The starting design is a helical minibinder of 76 residues, and the model cannot say with confidence how it sits on its target, a bacterial HTH gntR-type domain-containing protein.

Target sequence: MDIHISPHDGVPIYLQIVTQVKYLVAAGRLVPGEELPAIRVLADQLTVNPNTVARAYRELEVAGVVEKRRTAGTYVSATGSPLARRERLKIVTERIDALLAEARQLGVRTDELIELLRQRDEALNPEEV

Starting design: SNITREEAQEILVLAYDLMIQLFNEPEKFDYEKALKLADKLIEALESSPGSKDPIFIWAVEVLKQLKELIIKAMNQ

This is the structural model for those sequences.
């Protein structure tokens, strides 16, 4: 992960880290599910206080850009990144288009299809915690 | 304006790149040009048919953050 820290002009180091990680995600150079370096590893690489990197990772997590795993590390979020969301929505939309075309051939109206979707969602996800 | 999703993503990447340029080389940064560009891009994104797409919303938010940084730097 290529990050550059500038000591100039009063921009907080944690904000530089946050901004550059968001840049890499937005540019597709960090992909959903990719692991970020451990806090101590990145702090050593950048020659910065580990607490600064921890703050940056926490802010990225709050923003939904990354997520922690219970046993290891911090990963680019599959659900919080607008790029990951765009890819998932594209896949779902293509399936919906195919469904709508088939439903029309079978004489199923869109309002009936919406009701079926709600019923199937309830059946497949009967309760959440 | 009729900005596509791909163009909105390119604008998002540009906005972050300008922030990084400002951080790294503030003495070479063209503050007035960047501020005018950010204003134009916000207006174009918000007036587009896709303006409620998450990529468009994200790009607008980052451009607003860039403007705040630019204005703060110009007042110093």
């Amino acid at each position: 992960m290529d990050i550059h820290i500038s000591p100039h002009d009063g921009v907080p180091i944690y904000l530089q880290i946050v901004t550059q990680v968001k840049y890499l995600v937005a540019a597709g150079r960090l992909v959903p599910g990719e692991e970020l370096p451990a806090i101590r590893v990145l702090a050593d690489q950048l020659t910065v206080n580990p607490n600064t990197v921890a703050r940056a990772y926490r802010e990225l997590e709050v923003a939904g850009v990354v997520e922690k795993r219970r046993t290891a590390g911090t990963y680019v979020s599959a659900t919080g990144s607008p790029l990951a969301r765009r890819e998932r929505l594209k896949i779902v939309t293509e399936r919906i288009d195919a469904l709508l075309a088939e439903a029309r051939q079978l004489g199923v109206r869109t309002d009936e299809l919406i009701e079926l979707l709600r019923q199937r969602d309830e059946a497949l996800n009967p309760e959440e915690v | 304006s009729n900005i596509t999703r791909e163009e909105a993503q390119e604008i998002l990447v540009l906005a972050y790149d300008l922030m990084i340029q400002l951080f790294n080389e503030p003495e070479k940064f063209d503050y007035e040009k960047a501020l005018k560009l950010a204003d134009k891009l916000i207006e174009a994104l918000e007036s587009s048919p896709g303006s409620k797409d998450p990529i468009f919303i994200w790009a607008v938010e980052v451009l607003k953050q860039l403007k705040e940084l630019i204005i703060k730097a110009m007042n110093q």

All structures and verdicts here come from computed predictions of the interface, not from measurements. Each variant makes substitutions in the working design, the best binder up to that point.

## Variant 1

What does Asn24Thr + Ile55Val + Trp58Arg do for the starting design?

Result: The combination is inferior by the score. It shortens side chains in binder helices 1 and 3 and swaps a helix 3 aromatic for a positive charge. Neither design is placed reliably, so contacts cannot explain the difference.

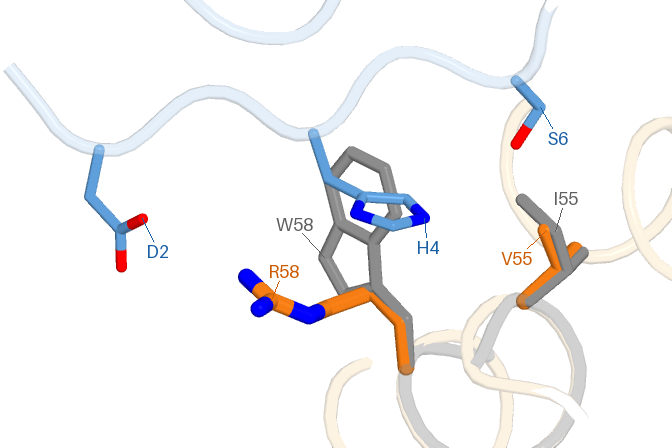
Trp58Arg and Ile55Val, with old side chains in gray, new ones in orange, and target Asp2, His4 and Ser6 in blue. These views use one predicted model apiece and draw its polar contacts as dashes; some don't hold up in repeat predictions, and the text doesn't count them.

## Variant 2

How does Trp58Leu fare alone?

Result: Predicted binding is reduced. Leucine keeps this helix 3 position hydrophobic with less bulk, but the binder's placement remains too uncertain to suggest a cause.

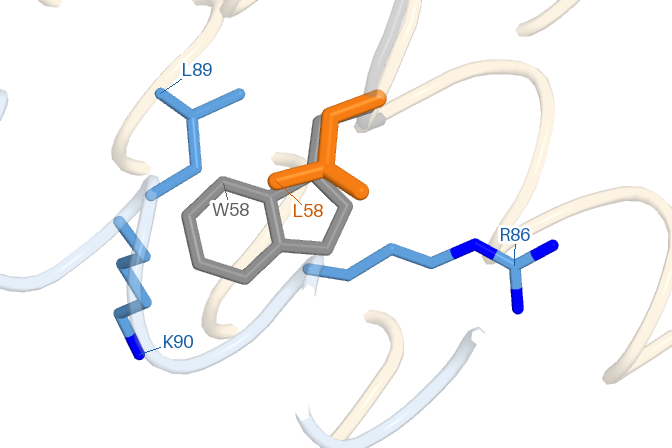
Trp58Leu with target Arg86, Leu89 and Lys90.

## Variant 3

What follows from Gln9His + Tyr16Ile + Ile20Pro, all in binder helix 1?

Result: The set is predicted to be deleterious. There are still no trustworthy contacts to read. Proline tends to break helices, but its effect cannot be separated from the other substitutions.

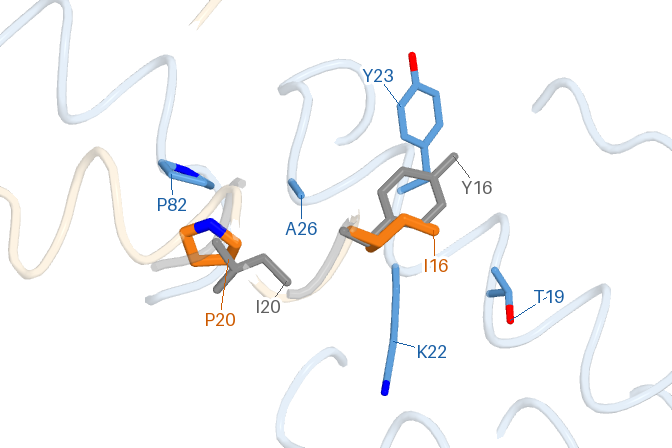
Tyr16Ile and Ile20Pro with target Thr19, Lys22, Tyr23, Ala26 and Pro82.

## Variant 4

Does lengthening an acidic side chain in helix 1, Asp17Glu, matter?

Result: Predicted binding is greatly improved, and this becomes the working design. The binder now takes a well-defined position, with its Glu17 lying against target Tyr23 and hydrogen bonding to it. Since the charge is unchanged, the extra methylene probably helps through reach, or through glutamate's greater preference for helices.

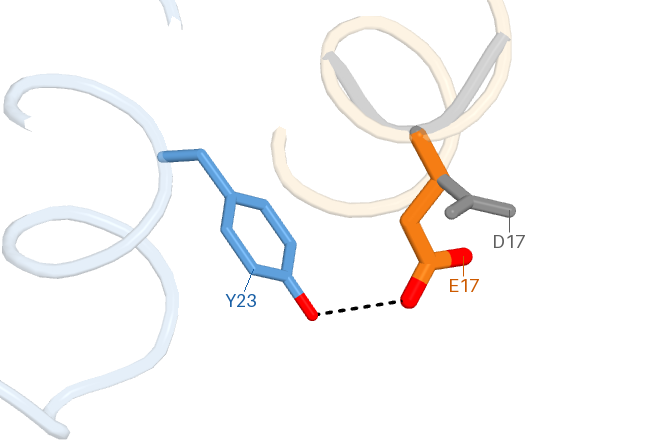
Asp17Glu with target Tyr23.

## Variant 5

What happens when Phe23Val removes a ring from binder helix 1?

Result: By the model, the variant is less likely to bind. Binder Phe23 rests against target Val11, Gln16 and Thr19 and makes a backbone hydrogen bond to target Ser6. Valine keeps all but Thr19, suggesting it is too short. The backbone hydrogen bond between binder Asn24 and target His8 also disappears.

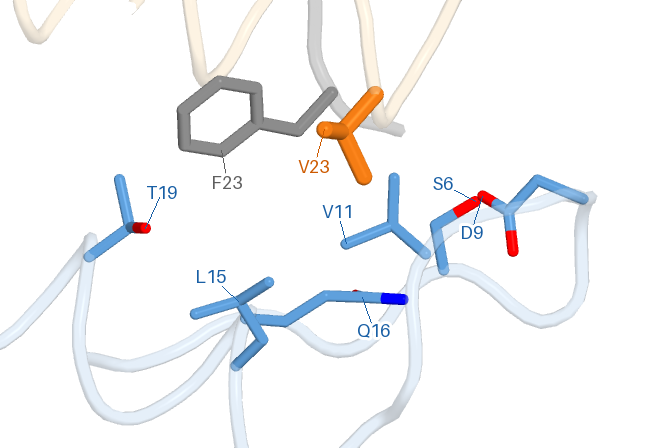
Phe23Val with target Ser6, Val11, Gln16 and Thr19.

## Variant 6

How does a small hydrophobic residue, Glu17Val, compare with the acid?

Result: It is inferior by the score. Valine still leans on target Tyr23 but cannot hydrogen bond to it, which may account for the drop. New contacts from binder Ile57 and Trp58 to target Leu83 do not compensate.

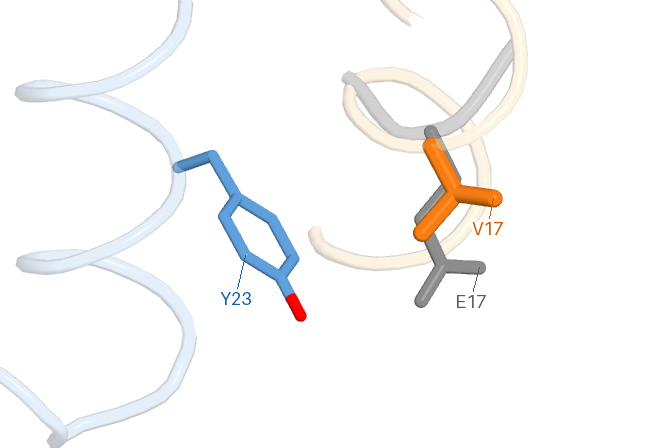
Glu17Val with target Tyr23.

## Variant 7

What about a large aromatic there, Glu17Trp?

Result: Predicted binding is sharply reduced. Tryptophan loses the hydrogen bond and only grazes target Tyr23, although binder Ile57 gains contact with target Leu83. The rigid ring seems unable to settle where the flexible glutamate lies.

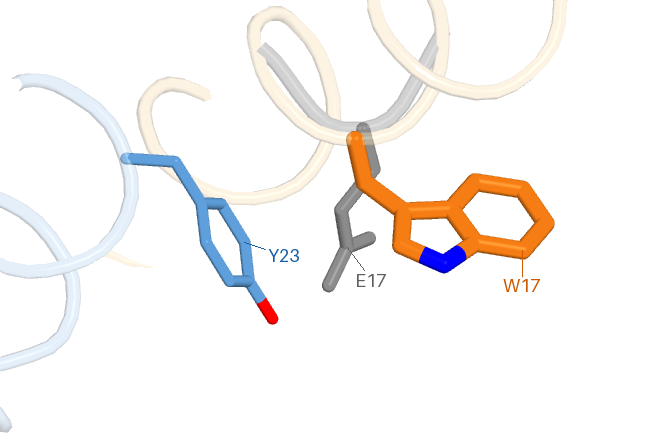
Glu17Trp with target Tyr23.

## Variant 8

What does Phe23Leu do in binder helix 1?

Result: The substitution is predicted to be deleterious. On the target, leucine keeps Val11 and Thr19 and picks up Leu15, but gives up Gln16 and the backbone hydrogen bond to Ser6, which binder Asn24 now touches. Hydrophobic character alone apparently does not reproduce the ring's fit.

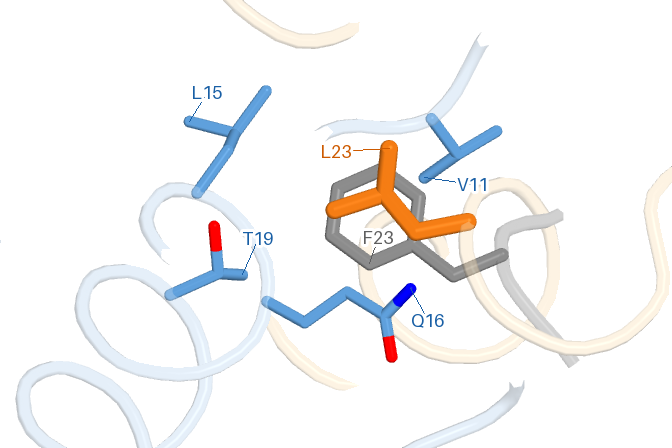
Phe23Leu with target Val11, Leu15, Gln16 and Thr19.

## Variant 9

And leucine's isomer, Phe23Ile?

Result: Predicted binding is reduced. Like valine, isoleucine holds target Ser6, Val11 and Gln16 but misses Thr19. Of the residues tried, only phenylalanine spans target Gln16 and Thr19 together, a plausible reason for its advantage.

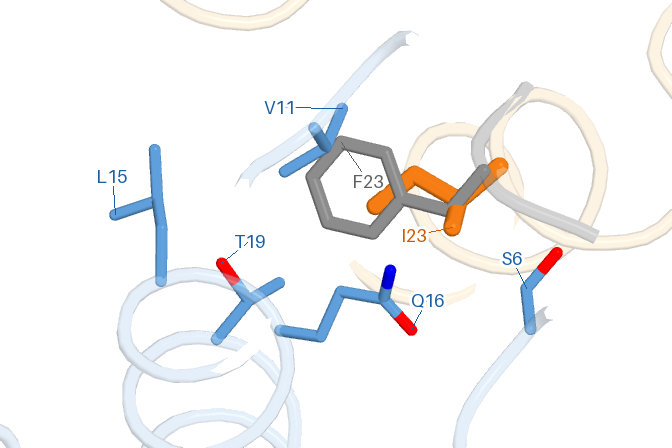
Phe23Ile with target Ser6, Val11, Leu15, Gln16 and Thr19.

## Variant 10

How does a polar ring, Glu17His, perform?

Result: This variant is far inferior by the score. Histidine can form hydrogen bonds, yet makes none with target Tyr23 and scarcely meets it. As with tryptophan, binder Ile57 gains target Leu83. Valine's milder penalty suggests that close contact with the tyrosine matters in itself.

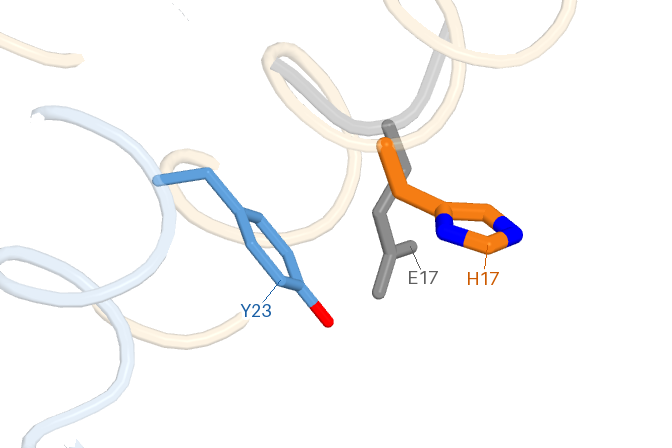
Glu17His with target Tyr23.

## Variant 11

What is the effect of trimming one carbon from helix 1 with Ile20Val?

Result: The model finds binding much less likely. Binder Ile20 nestles against target Gln20 and Tyr23, whereas with valine the binder has no dependable placement. The extra carbon may fill space that the interface needs filled.

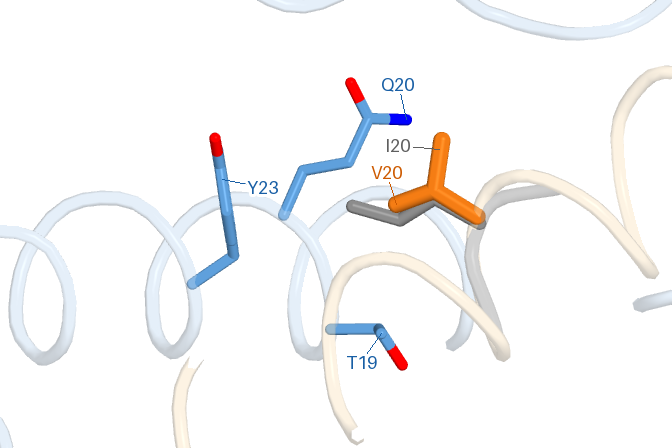
Ile20Val with target Thr19, Gln20 and Tyr23.

## Variant 12

What comes of exchanging an acid for an aromatic in helix 3, Glu61Tyr?

Result: It is predicted to be strongly deleterious. Binder Glu61 only brushes target Leu83 and Glu87, yet with tyrosine the model loses confidence in the complex. Bulk may be responsible, but such faint contacts do not explain so large an effect.

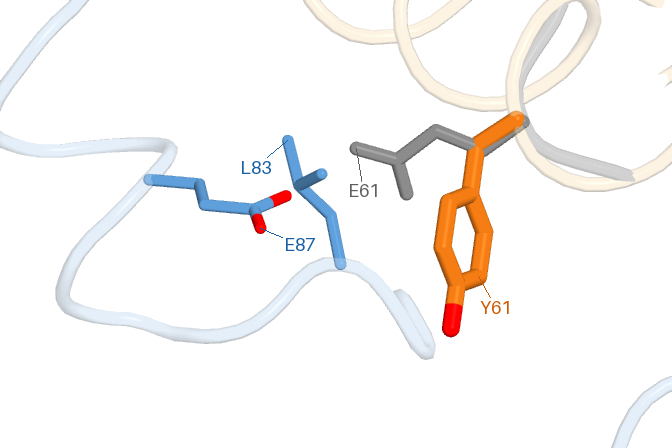
Glu61Tyr with target Leu83 and Glu87.

## Variant 13

How does helix 1 respond to Val13Ala?

Result: Predicted binding is greatly reduced. Binder Val13 fits against Tyr23, Ala26 and Ala27 on the target helix, and with alanine the docking becomes uncertain. Alanine suits helices well, so lost hydrophobic contact is the likelier cause.

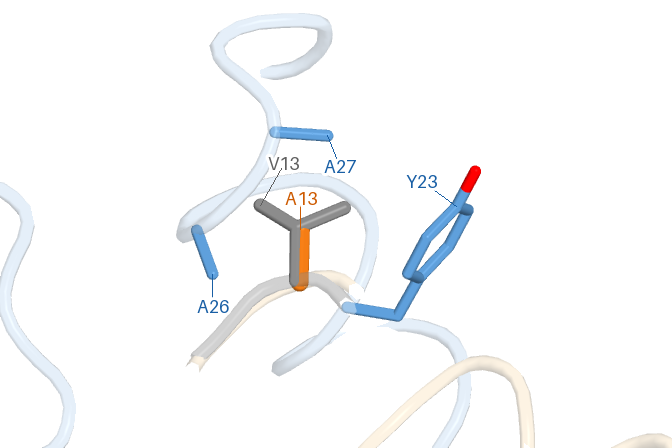
Val13Ala with target Tyr23, Ala26 and Ala27.

## Variant 14

What if that position carries a charge, Val13Asp?

Result: By the score, the variant is far inferior. Again no reliable arrangement emerges. Aspartate is close to valine in size, but burying a carboxylate against the target's tyrosine and alanines would probably be costly.

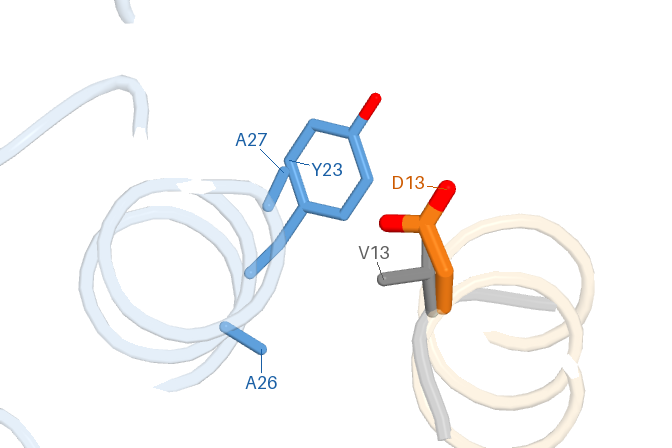
Val13Asp with target Tyr23, Ala26 and Ala27.

## Variant 15

What does an acid in place of a helix 3 aromatic, Trp58Glu, bring?

Result: The substitution is predicted to be beneficial and joins Asp17Glu in the working design. Binder Trp58 contacts target Ala26, Ser81 and Pro82, while glutamate keeps only Pro82. The binder shifts, and its Asn24 loses the backbone hydrogen bond to target His8. These losses leave the gain unexplained.

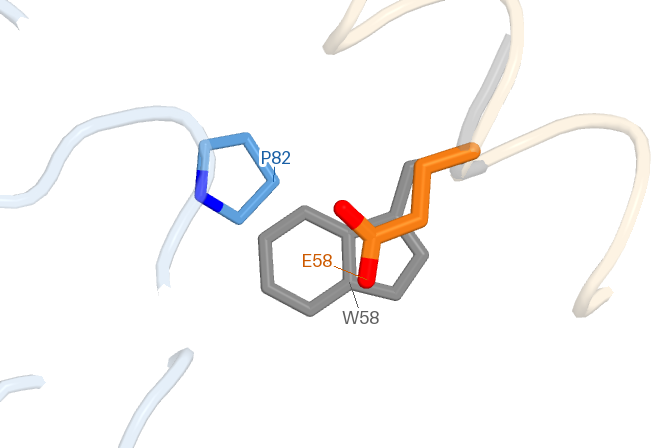
Trp58Glu with target Pro82.

## Variant 16

How does Glu58Trp + Glu61Ser + Val62Thr, returning tryptophan to helix 3 beside small polar residues, compare?

Result: It is superior by the score and becomes the working design. Binder Trp58 lies against target Ala26 and the loop residues Gly80, Ser81 and Pro82. Binder Asn24 regains its bond to target His8, while binder Glu17 stays against target Tyr23 without its hydrogen bond.

Binder positions 61 and 62 make no lasting target contact before or after. Still, they are all that separates this design from Variant 4, so the pair appears to help indirectly, though neither can be credited alone.

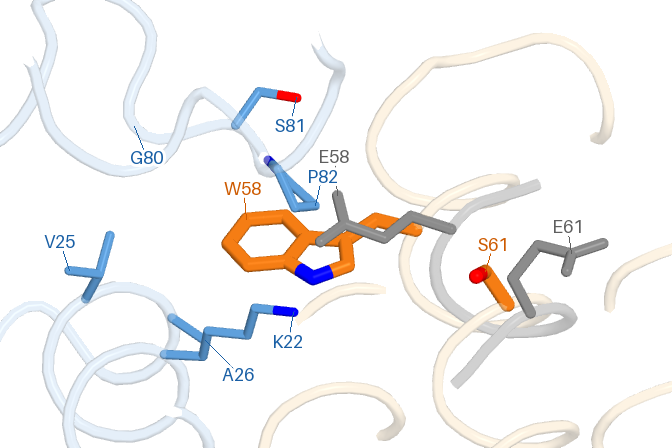
Glu58Trp and Glu61Ser with target Ala26, Gly80, Ser81 and Pro82.

## Variant 17

What does Glu17His do in this new background?

Result: Binding is less likely, by the model. Histidine only skims target Tyr23, though binder Pro54 gains contact with target Ile91. Glutamate has no hydrogen bond to lose here, which supports the inference that its close fit counts.

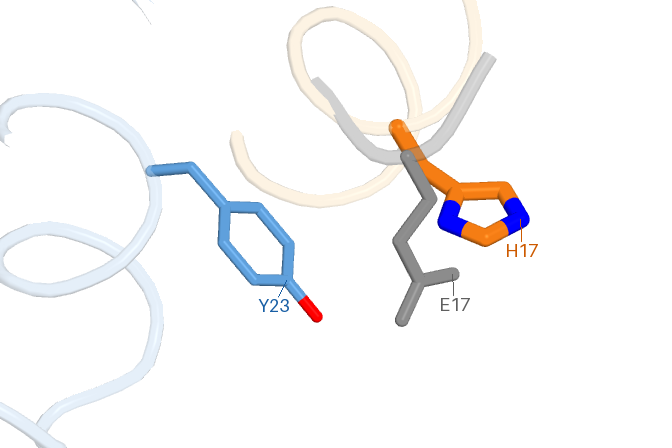
Glu17His with target Tyr23.

## Variant 18

What happens when Gln65Phe puts a hydrophobic ring on helix 3?

Result: Predicted binding is severely reduced. Binder Gln65 hardly reaches target Leu15, whereas phenylalanine sits against it. The added contact does not explain the outcome, and it shows that touching more of the target need not improve a design.

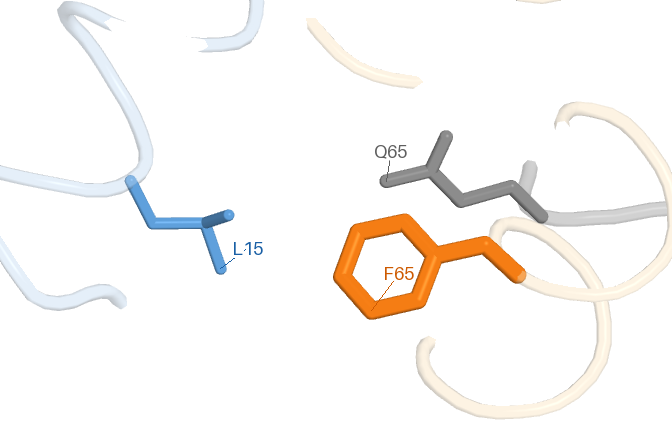
Gln65Phe with target Leu15.

## Variant 19

How does a larger aromatic in helix 1, Tyr16Trp, fare?

Result: It is predicted to be highly deleterious. Binder Tyr16 lies among target Thr19, Lys22, Tyr23 and Ala26, and with tryptophan the model cannot place the binder securely. The double ring may be too broad for this site.

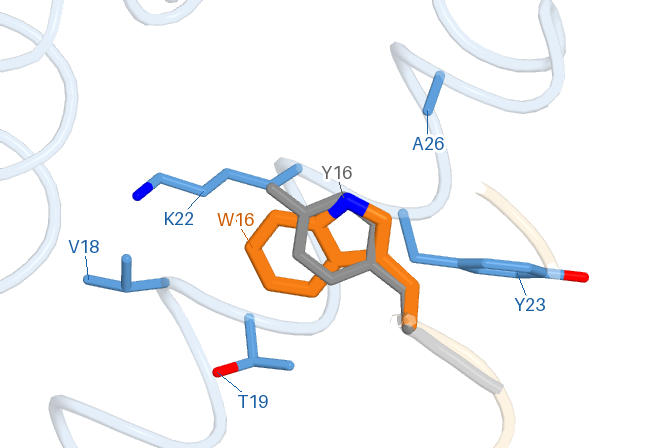
Tyr16Trp with target Val18, Thr19, Lys22, Tyr23 and Ala26.

## What the predictions favor

The best design is Variant 16, far superior to the start by the score and with a confidently modelled interface. It carries Asp17Glu + Glu61Ser + Val62Thr, with the original tryptophan at position 58.

Final design: SNITREEAQEILVLAYELMIQLFNEPEKFDYEKALKLADKLIEALESSPGSKDPIFIWAVSTLKQLKELIIKAMNQ

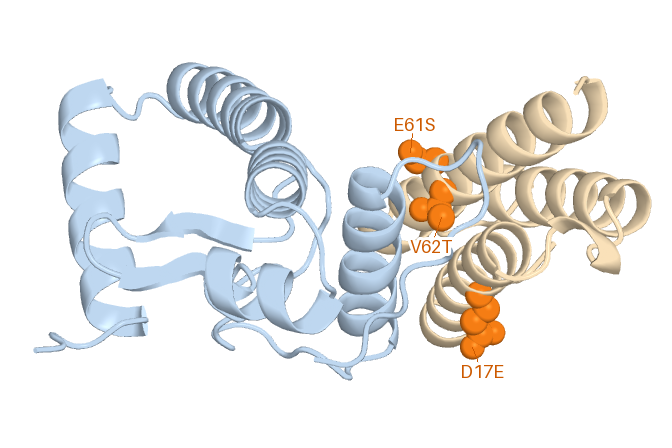
The final complex, with the target in pale blue, the binder in pale orange, and side chains that differ from the start as orange spheres.

The predictions favor a binder that lays helix 1 along the target helix and surrounds target Tyr23. On the binder, that calls for a compact hydrophobic valine at 13, tyrosine at 16, glutamate at 17 and isoleucine at 20, with phenylalanine at 23 bridging target Val11, Gln16 and Thr19. At one end, binder Gln9 hydrogen bonds to the backbone of target Ala26, which binder Leu12 also touches. Further along, binder Met19 meets target Thr19, and binder Asn24 and Pro26 engage target His8. These supporting positions are not tested singly.

On binder helix 3, the favored combination is Trp58 against the target loop around Pro82, with small polar residues at 61 and 62, although glutamate at 58 outranks tryptophan when Glu61 and Val62 are present. The predictions argue against shrinking binder positions 13 or 20, placing an acid at 13, enlarging 16, using aspartate, valine, histidine or tryptophan at 17, replacing the ring at 23 with a branched aliphatic side chain, or adding aromatics at 61 or 65.